# A nanobody against a Burkholderia DUF1508 domain-containing protein

Target sequence: MDTPRYEIFEEENGRWYWELQAAEGATDGPRGTRATYSPVGFPTREEAELNLHLFDTSPSDRHGRKVLPKATLDDLIRLAADGCPDCVGVEIAPARPQAPDHDGCNWTWVAASDAAAGCVDCVREAVEALRAICNLPDPA

Starting nanobody, numbered sequentially along the chain: DVQLQESGGGLVQAGGSLRLSCAASGSTSSILFMGWWRQAPGKEREFVARIFKSGRKRLADSVKGRFTISIDSAENTLALQMNRLKPEDTAVYYCFAYSGFEYWGQGTQVTVSS

Modelled complex:
């Protein structure tokens, strides 16, 4: 009967976010969550909506993480950095594949050695949100 | 493996104030944000507020200007300052933490009498 409920909204920072809630009457989502939260803020409502669709239709792995192509994940990290004032002029490192850690995440992020601490802290907040819900494809 | 313990609920007259607290323990280093949801009898839980350790926060429209959320990231202790309380704020308030998993406290009752 019901499609999953979602909300797209702008925060005071001028960035757009989405939330996707479990359908009415359903049990919690694959990881026992009532909702899934956008991991980064987007510059426009349209971009947030496109990311919601991408995220909603992406396959999930055995740990409940959405599987995204590396280029997509790298773009999301750079997009998060665009929302970080201390990152102006800073080169943003891409996701680095790794063997799955104890929480099942198969990628990590290592800031460039000369990146400003404020930039690193800001980007890491978004990176940890992404690491909580996204993985790279298994290397078959 | 995160445990949440709320405190600070109670009975208050309309226009009054209450401060809720929530202590997080266990595997707290993975927590991305903490917040509050509430549920009135016969209604679904509704979002109240959340805050990241960086201080980035969101409050529901119904509580903006009246409620303030804060976190002591060193101790993973969440607070909700509730001012100018109204009878419609009556609910069980749940502490909430998110790490990609959801962790919920047992809830604390807030009752606002008119």
């Amino acid at each position: 009967m019901d499609t999953p409920r979602y909300e797209i909204f702008e925060e005071e920072n001028g960035r757009w976010y989405w939330e996707l809630q479990a359908a009415e009457g359903a049990t919690d989502g694959p990881r026992g969550t009532r909702a899934t939260y956008s991991p980064v803020g987007f510059p426009t409502r349209e971009e947030a909506e496109l990311n919601l669709h991408l995220f909603d239709t992406s396959p999930s792995d055995r740990h409940g993480r959405k599987v995204l192509p590396k280029a997509t994940l790298d773009d999301l990290i750079r997009l998060a950095a665009d929302g970080c004032p201390d990152c102006v002029g800073v080169e943003i490192a891409p996701a680095r594949p790794q063997a799955p850690d104890h929480d099942g995440c198969n990628w990590t992020w290592v800031a460039a050695s000369d990146a400003a601490a404020g930039c690193v802290d800001c980007v890491r907040e978004a990176v940890e949100a992404l690491r909580a819900i996204c993985n790279l494809p298994d290397p078959a | 493996d995160v445990q949440l313990q709320e405190s600070g609920g109670g009975l208050v007259q309309a226009g009054g104030s209450l401060r809720l607290s929530c202590a997080a323990s266990g595997s707290t280093s993975s927590i991305l944000f903490m917040g509050w949801w509430r549920q009135a009898p016969g209604k679904e839980r509704e979002f109240v507020a959340r805050i990241f350790k960086s201080g980035r926060k969101r409050l529901a429209d119904s509580v903006k200007g009246r409620f303030t959320i804060s976190i002591d990231s060193a101790e993973n202790t969440l607070a909700l300052q509730m001012n100018r309380l109204k009878p419609e704020d009556t609910a069980v308030y749940y502490c909430f933490a998110y790490s990609g998993f959801e962790y919920w406290g047992q809830g604390t009752q807030v009752t606002v009498s008119s």

All structures and binding effects here, however believable, were computed and never measured.

## The three binding loops

We began with two binder mutations, Ser30 to Arg in CDR1 and Lys57 to Thr in CDR2. Neither old residue had known contacts, since the starting nanobody could not be placed reliably on the target. The variant underperformed in silico, so the start remained the parent. Its placement was equally uncertain, leaving no contacts to explain why.

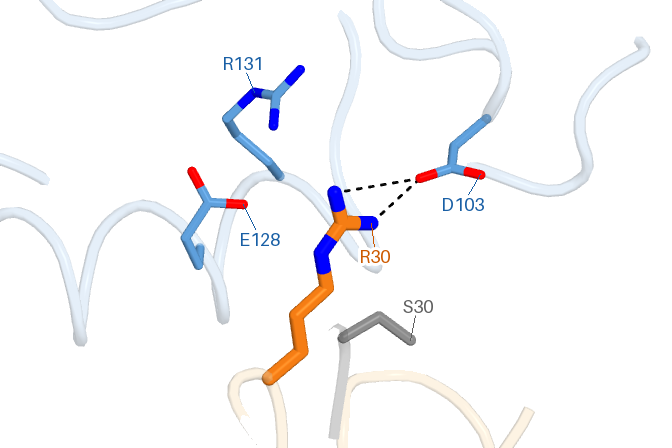
Ser30 to Arg near target Asp103, Glu128 and Arg131, with the old side chain gray, the new one orange and target residues blue. The close-ups each come from a single predicted structure, whose polar contacts are dashed; the text counts only contacts that most of the models share.

The next step paired Ser30 to Arg with Phe52 to Arg in CDR2, again with no contacts to go on. This design was more likely to bind, by the model, and became the parent. A definite pose appeared: Arg30 formed a salt bridge with target Asp103, while Arg52 bridged to target Glu11 and lay against Tyr17. Positive charges probably suited this acidic surface, although Arg30 had not sufficed alongside Thr57.

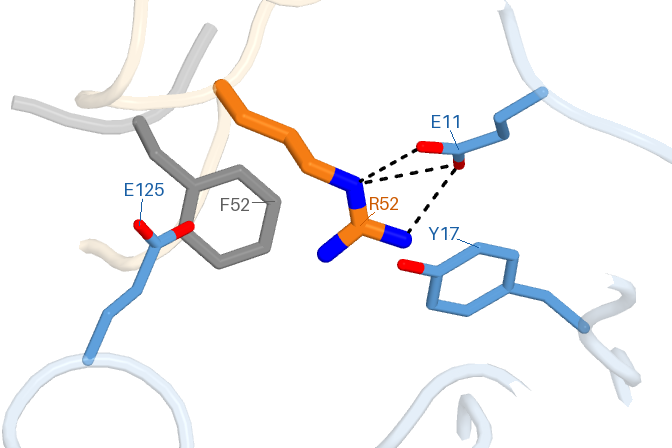
Phe52 to Arg, with target Glu11, Tyr17 and Glu125.

Then came Gly55 to Tyr in CDR2 and Gly100 to Asp in CDR3. The first glycine had grazed target Glu12, the second Ala132 and Ile133. The pair was far inferior by the score and was dropped. The pose became unreliable, perhaps because these sites needed glycine's small size or flexibility.

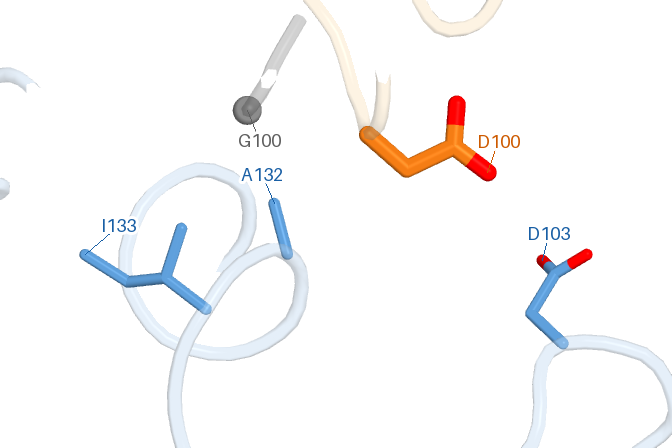
Gly100 to Asp, with target Asp103, Ala132 and Ile133.

## Around the target's Glu11 and Tyr17

We next tried Arg52 to Thr and Lys57 to Ala. Arg52 had engaged target Glu11 and Tyr17, and Lys57 had made a backbone hydrogen bond to Glu12. The variant was less likely to bind, by the model, and the parent stayed. Thr52 hydrogen-bonded to target Glu125, while Ala57 made no lasting contact. Binder Arg56 shifted its packing from target Asn13 to Tyr17, and binder Tyr98 lost its hydrogen bond to target Tyr37. The missing salt bridge was one plausible cost among several.

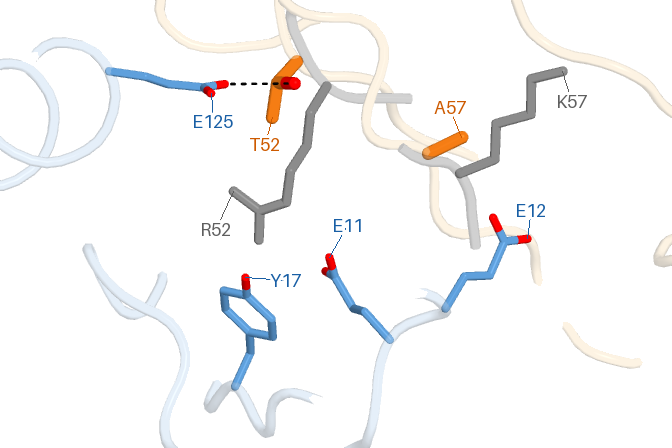
Arg52 to Thr and Lys57 to Ala, with target Glu11, Glu12, Tyr17 and Glu125.

Phe33 to Met in CDR1 came with Arg56 to Leu in CDR2. Phe33 had rested on target Tyr37; Arg56 had bridged to Glu11, touched Asn13 and hydrogen-bonded to Tyr17. The result was about level in silico, and we kept the parent. Met33 still met Tyr37, Leu56 lay against target Glu11, Glu12, Asn13 and Tyr17, and binder Ser54 gained a backbone hydrogen bond to Glu125. These contacts may have offset the lost polar ones.

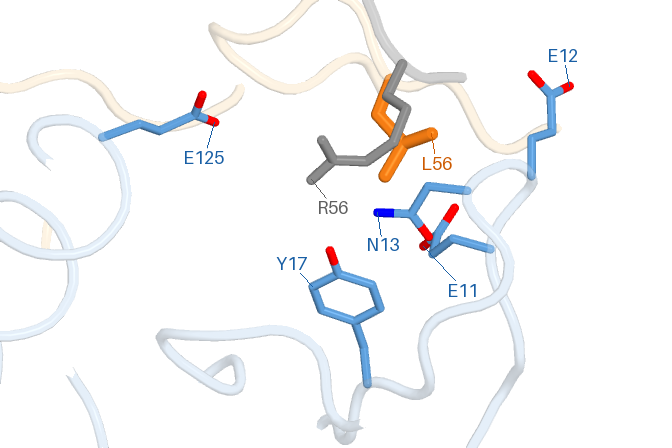
Arg56 to Leu, with target Glu11, Glu12, Asn13, Tyr17 and Glu125.

## The target's strands and facing helix

The following step combined Leu32 to Phe in CDR1 with Arg58 to Leu in CDR2. Leu32 had nestled against the target's helix at Glu128 and Ala129, while Arg58 had bridged to Glu7 and leaned on Phe9. By the score, the variant was inferior, and it was set aside. No dependable pose remained. Leucine could not replace arginine's charge, and phenylalanine may have crowded the helix.

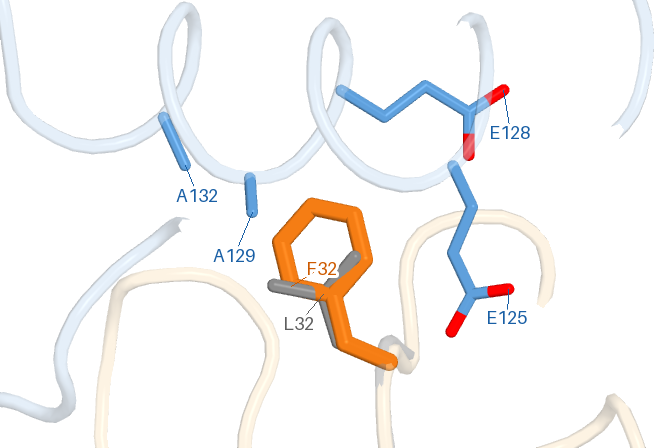
Leu32 to Phe, overlaid on the parent's pose, with target Glu125, Glu128, Ala129 and Ala132.

A subtler pair followed: Arg58 to Lys, at the same target Glu7 and Phe9 site, and Tyr98 to Phe in CDR3. Tyr98 had contacted target Thr36 and Tyr37 and hydrogen-bonded to the latter's backbone. This pair underperformed in silico and was discarded. Its placement was uncertain despite the retained charge and ring, suggesting that arginine's broad head, tyrosine's hydroxyl or both mattered.

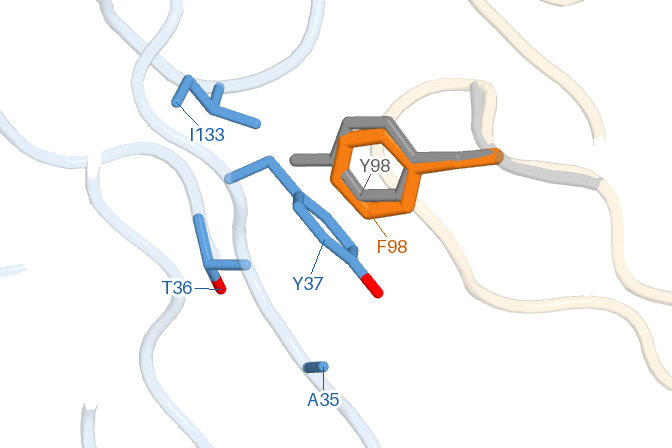
Tyr98 to Phe, overlaid on the parent's pose, with target Ala35, Thr36, Tyr37 and Ile133.

Phe33 to Trp and Tyr98 to Ile then changed two aromatics that had both pressed against target Tyr37. The model made this variant much less likely to bind, so the parent stood. It had no settled pose. Enlarging one ring while removing the other may have spoiled the fit around Tyr37.

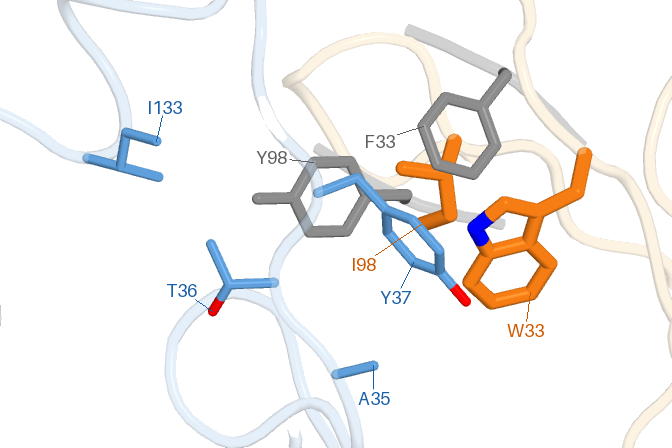
Tyr98 to Ile and Phe33 to Trp, with target Ala35, Thr36, Tyr37 and Ile133.

Back in CDR2, we tried Gly55 to Arg and Arg58 to Tyr. Gly55 had skimmed target Glu12, and Arg58 had held Glu7 and Phe9. The variant underperformed badly in silico and was left behind. It could not be placed with confidence. A charge at 55 apparently could not replace the one at 58, or there was little room beyond glycine.

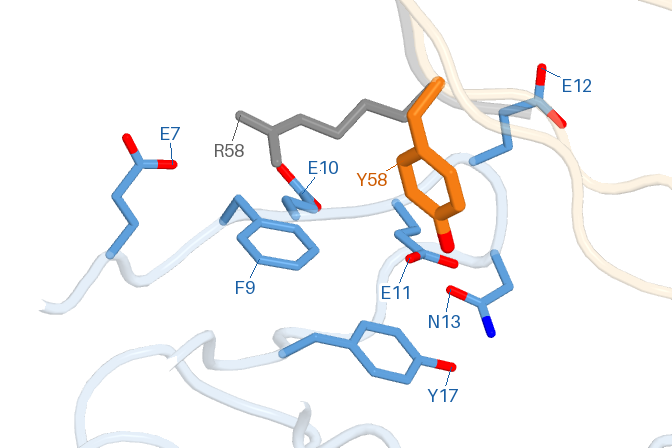
Arg58 to Tyr, overlaid on the parent's pose, with target Glu7, Phe9, Glu10, Glu11, Glu12, Asn13 and Tyr17.

## CDR2, CDR3 and the target's Tyr37 and Glu125

Next were Ser54 to Val in CDR2 and Glu102 to Thr in CDR3. Ser54 had only brushed target Glu125. Glu102 had lain against target Ala35 and Tyr37, hydrogen-bonding to Tyr37 and the Ala35 backbone. This design outperformed the parent in silico and replaced it. Val54 settled against Glu125, while Thr102 kept just the bond to Ala35. Closer packing, less negative charge near an acidic target, or both could have helped.

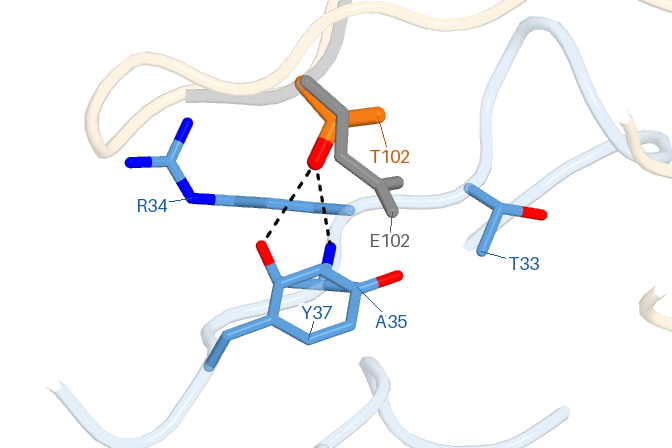
Glu102 to Thr, with target Thr33, Arg34, Ala35 and Tyr37.

On that parent, Phe33 to Tyr joined Arg52 to Thr. The old residues had contacted target Tyr37, and Glu11 and Tyr17, respectively. The result was far inferior by the score and went no further. The pose was no longer trustworthy. Thr52 had retained a pose earlier, so the added hydroxyl at 33 may have compounded the loss of arginine.

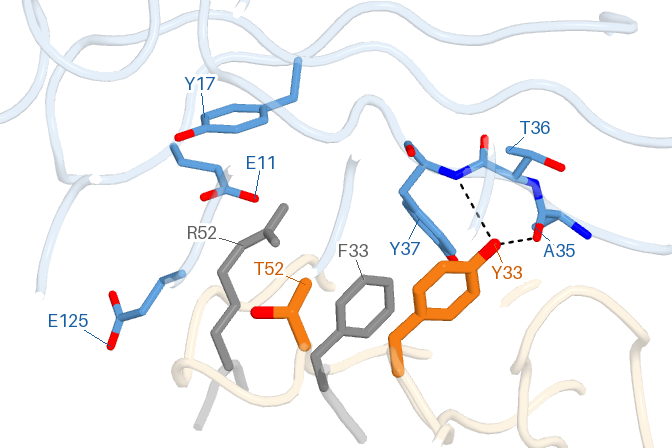
Phe33 to Tyr and Arg52 to Thr, with target Glu11, Tyr17, Ala35, Thr36, Tyr37 and Glu125.

We then made Arg58 to Gln and Gly100 to Ala. Arg58 had still engaged target Glu7 and Phe9, while Gly100 had lightly touched Arg34, Ala132 and Ile133. Binding became far less likely, by the model, and neither mutation was kept. No clear placement emerged. Glutamine could not form the salt bridge, and even a methyl group at 100 may have been too much.

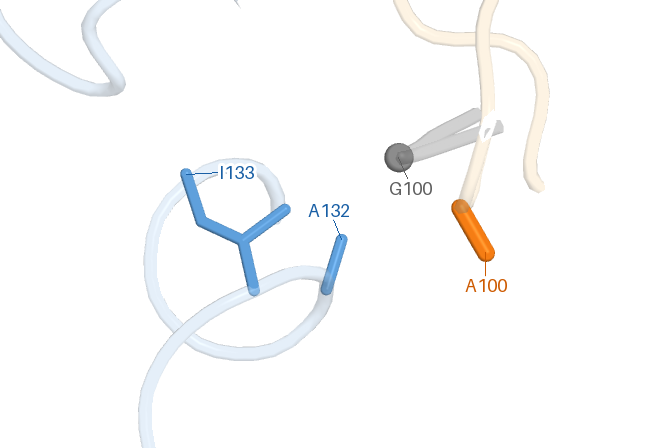
Gly100 to Ala, overlaid on the parent's pose, with target Ala132 and Ile133.

Val54 to Ile was paired with Ser99 to Arg in CDR3. Val54 had sat against target Glu125, and Ser99 had just reached Ala132. In silico, this variant underperformed by a wide margin, leaving the parent in place. The nanobody adopted a different pose, with Ile54 on target Glu12 and Arg99 bridging to Glu125. That new bridge apparently did not repay the rearrangement.

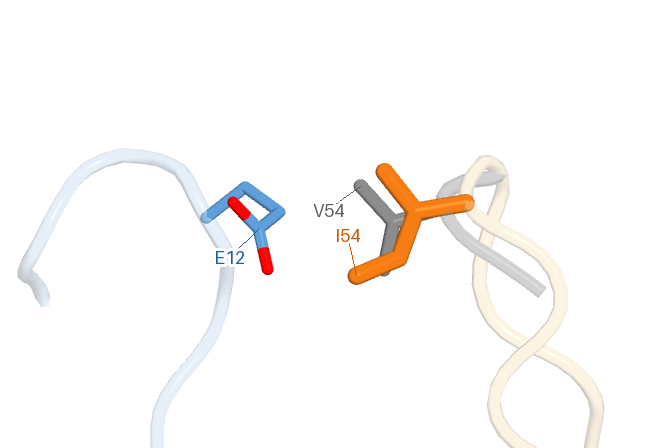
Val54 to Ile beside target Glu12, with the old binder overlaid on the new pose.

Two CDR3 mutations followed, Phe96 to Ile and Ser99 to Thr. The old residues had made only glancing contact with target Tyr37 and Ala132, respectively. The design was superior by the score and became the parent. Both contacts stayed faint. Elsewhere, binder Lys53 gained a salt bridge to target Glu128, Arg30 lost its packing on Asp103 but kept its bridge, and binder Arg45 lost a hydrogen bond to Gln21. The mutated residues' contacts did not explain the gain, which may have been indirect.

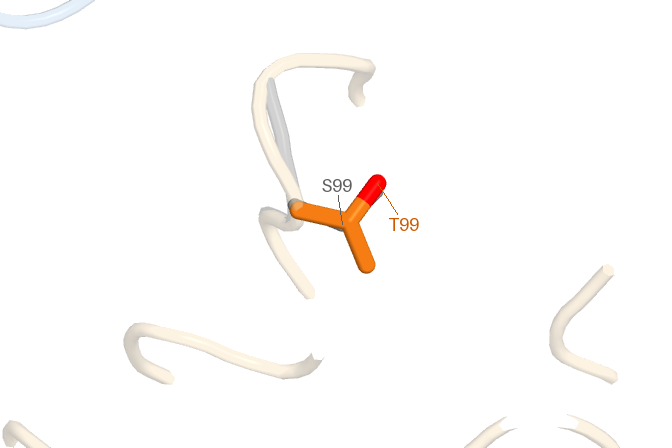
Ser99 to Thr, with no target residue close enough to draw.

Another step combined Phe33 to Gln with Lys57 to Thr. Phe33 had rested on target Tyr37, and Lys57 had by then only grazed Glu12. The variant was much less likely to bind, by the model, and was not adopted. Its pose was unresolved. Polar glutamine may have been a poor partner for Tyr37, though every variant replacing Lys57 had also lost ground.

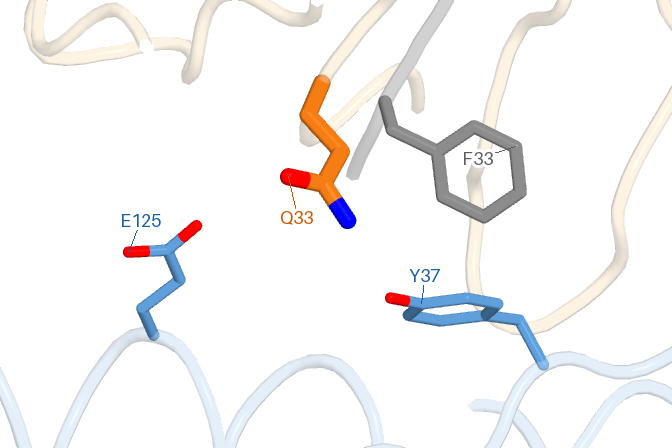
Phe33 to Gln, with target Tyr37 and Glu125.

## The whole interface

The best design carried Arg30, Arg52, Val54, Ile96, Thr99 and Thr102. It far outperformed the start in silico, with moderate confidence in its predicted interface.

Final sequence: DVQLQESGGGLVQAGGSLRLSCAASGSTSRILFMGWWRQAPGKEREFVARIRKVGRKRLADSVKGRFTISIDSAENTLALQMNRLKPEDTAVYYCIAYTGFTYWGQGTQVTVSS

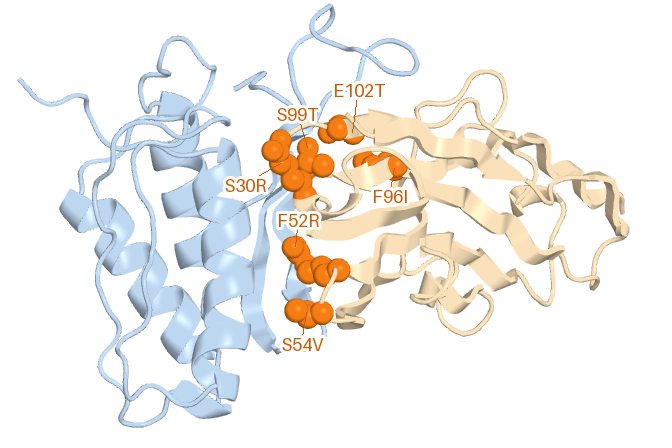
The final complex, with the target pale blue, the binder pale orange and side chains that differ from the start as orange spheres.

Because mutations came in pairs, individual preferences remain inferences. The predictions favor positive binder residues facing the target's acids: Arg30 at Asp103, Arg52 at Glu11, Lys53 at Glu128 and Arg58 at Glu7. Binder Arg56 bridged to Glu11 and Glu125, though leucine was tolerated there alongside Met33.

They also favor nonpolar and aromatic contacts. Binder Phe33, Trp37 and Tyr98 gathered around target Tyr37, while Leu32 and Val54 met the helix. Binder Tyr98 and Thr102 added hydrogen bonds to the target's backbone, and Phe101 lay against target Asp28 and Arg34.

On the binder, the predictions argue against replacing Arg52, Lys57, Arg58 or Tyr98, enlarging Gly55 or Gly100, or putting a bulkier or polar side chain at 33. Added positive charge appeared useful only where it fitted the pose: variants with arginine at 55 or 99 were predicted to bind far worse.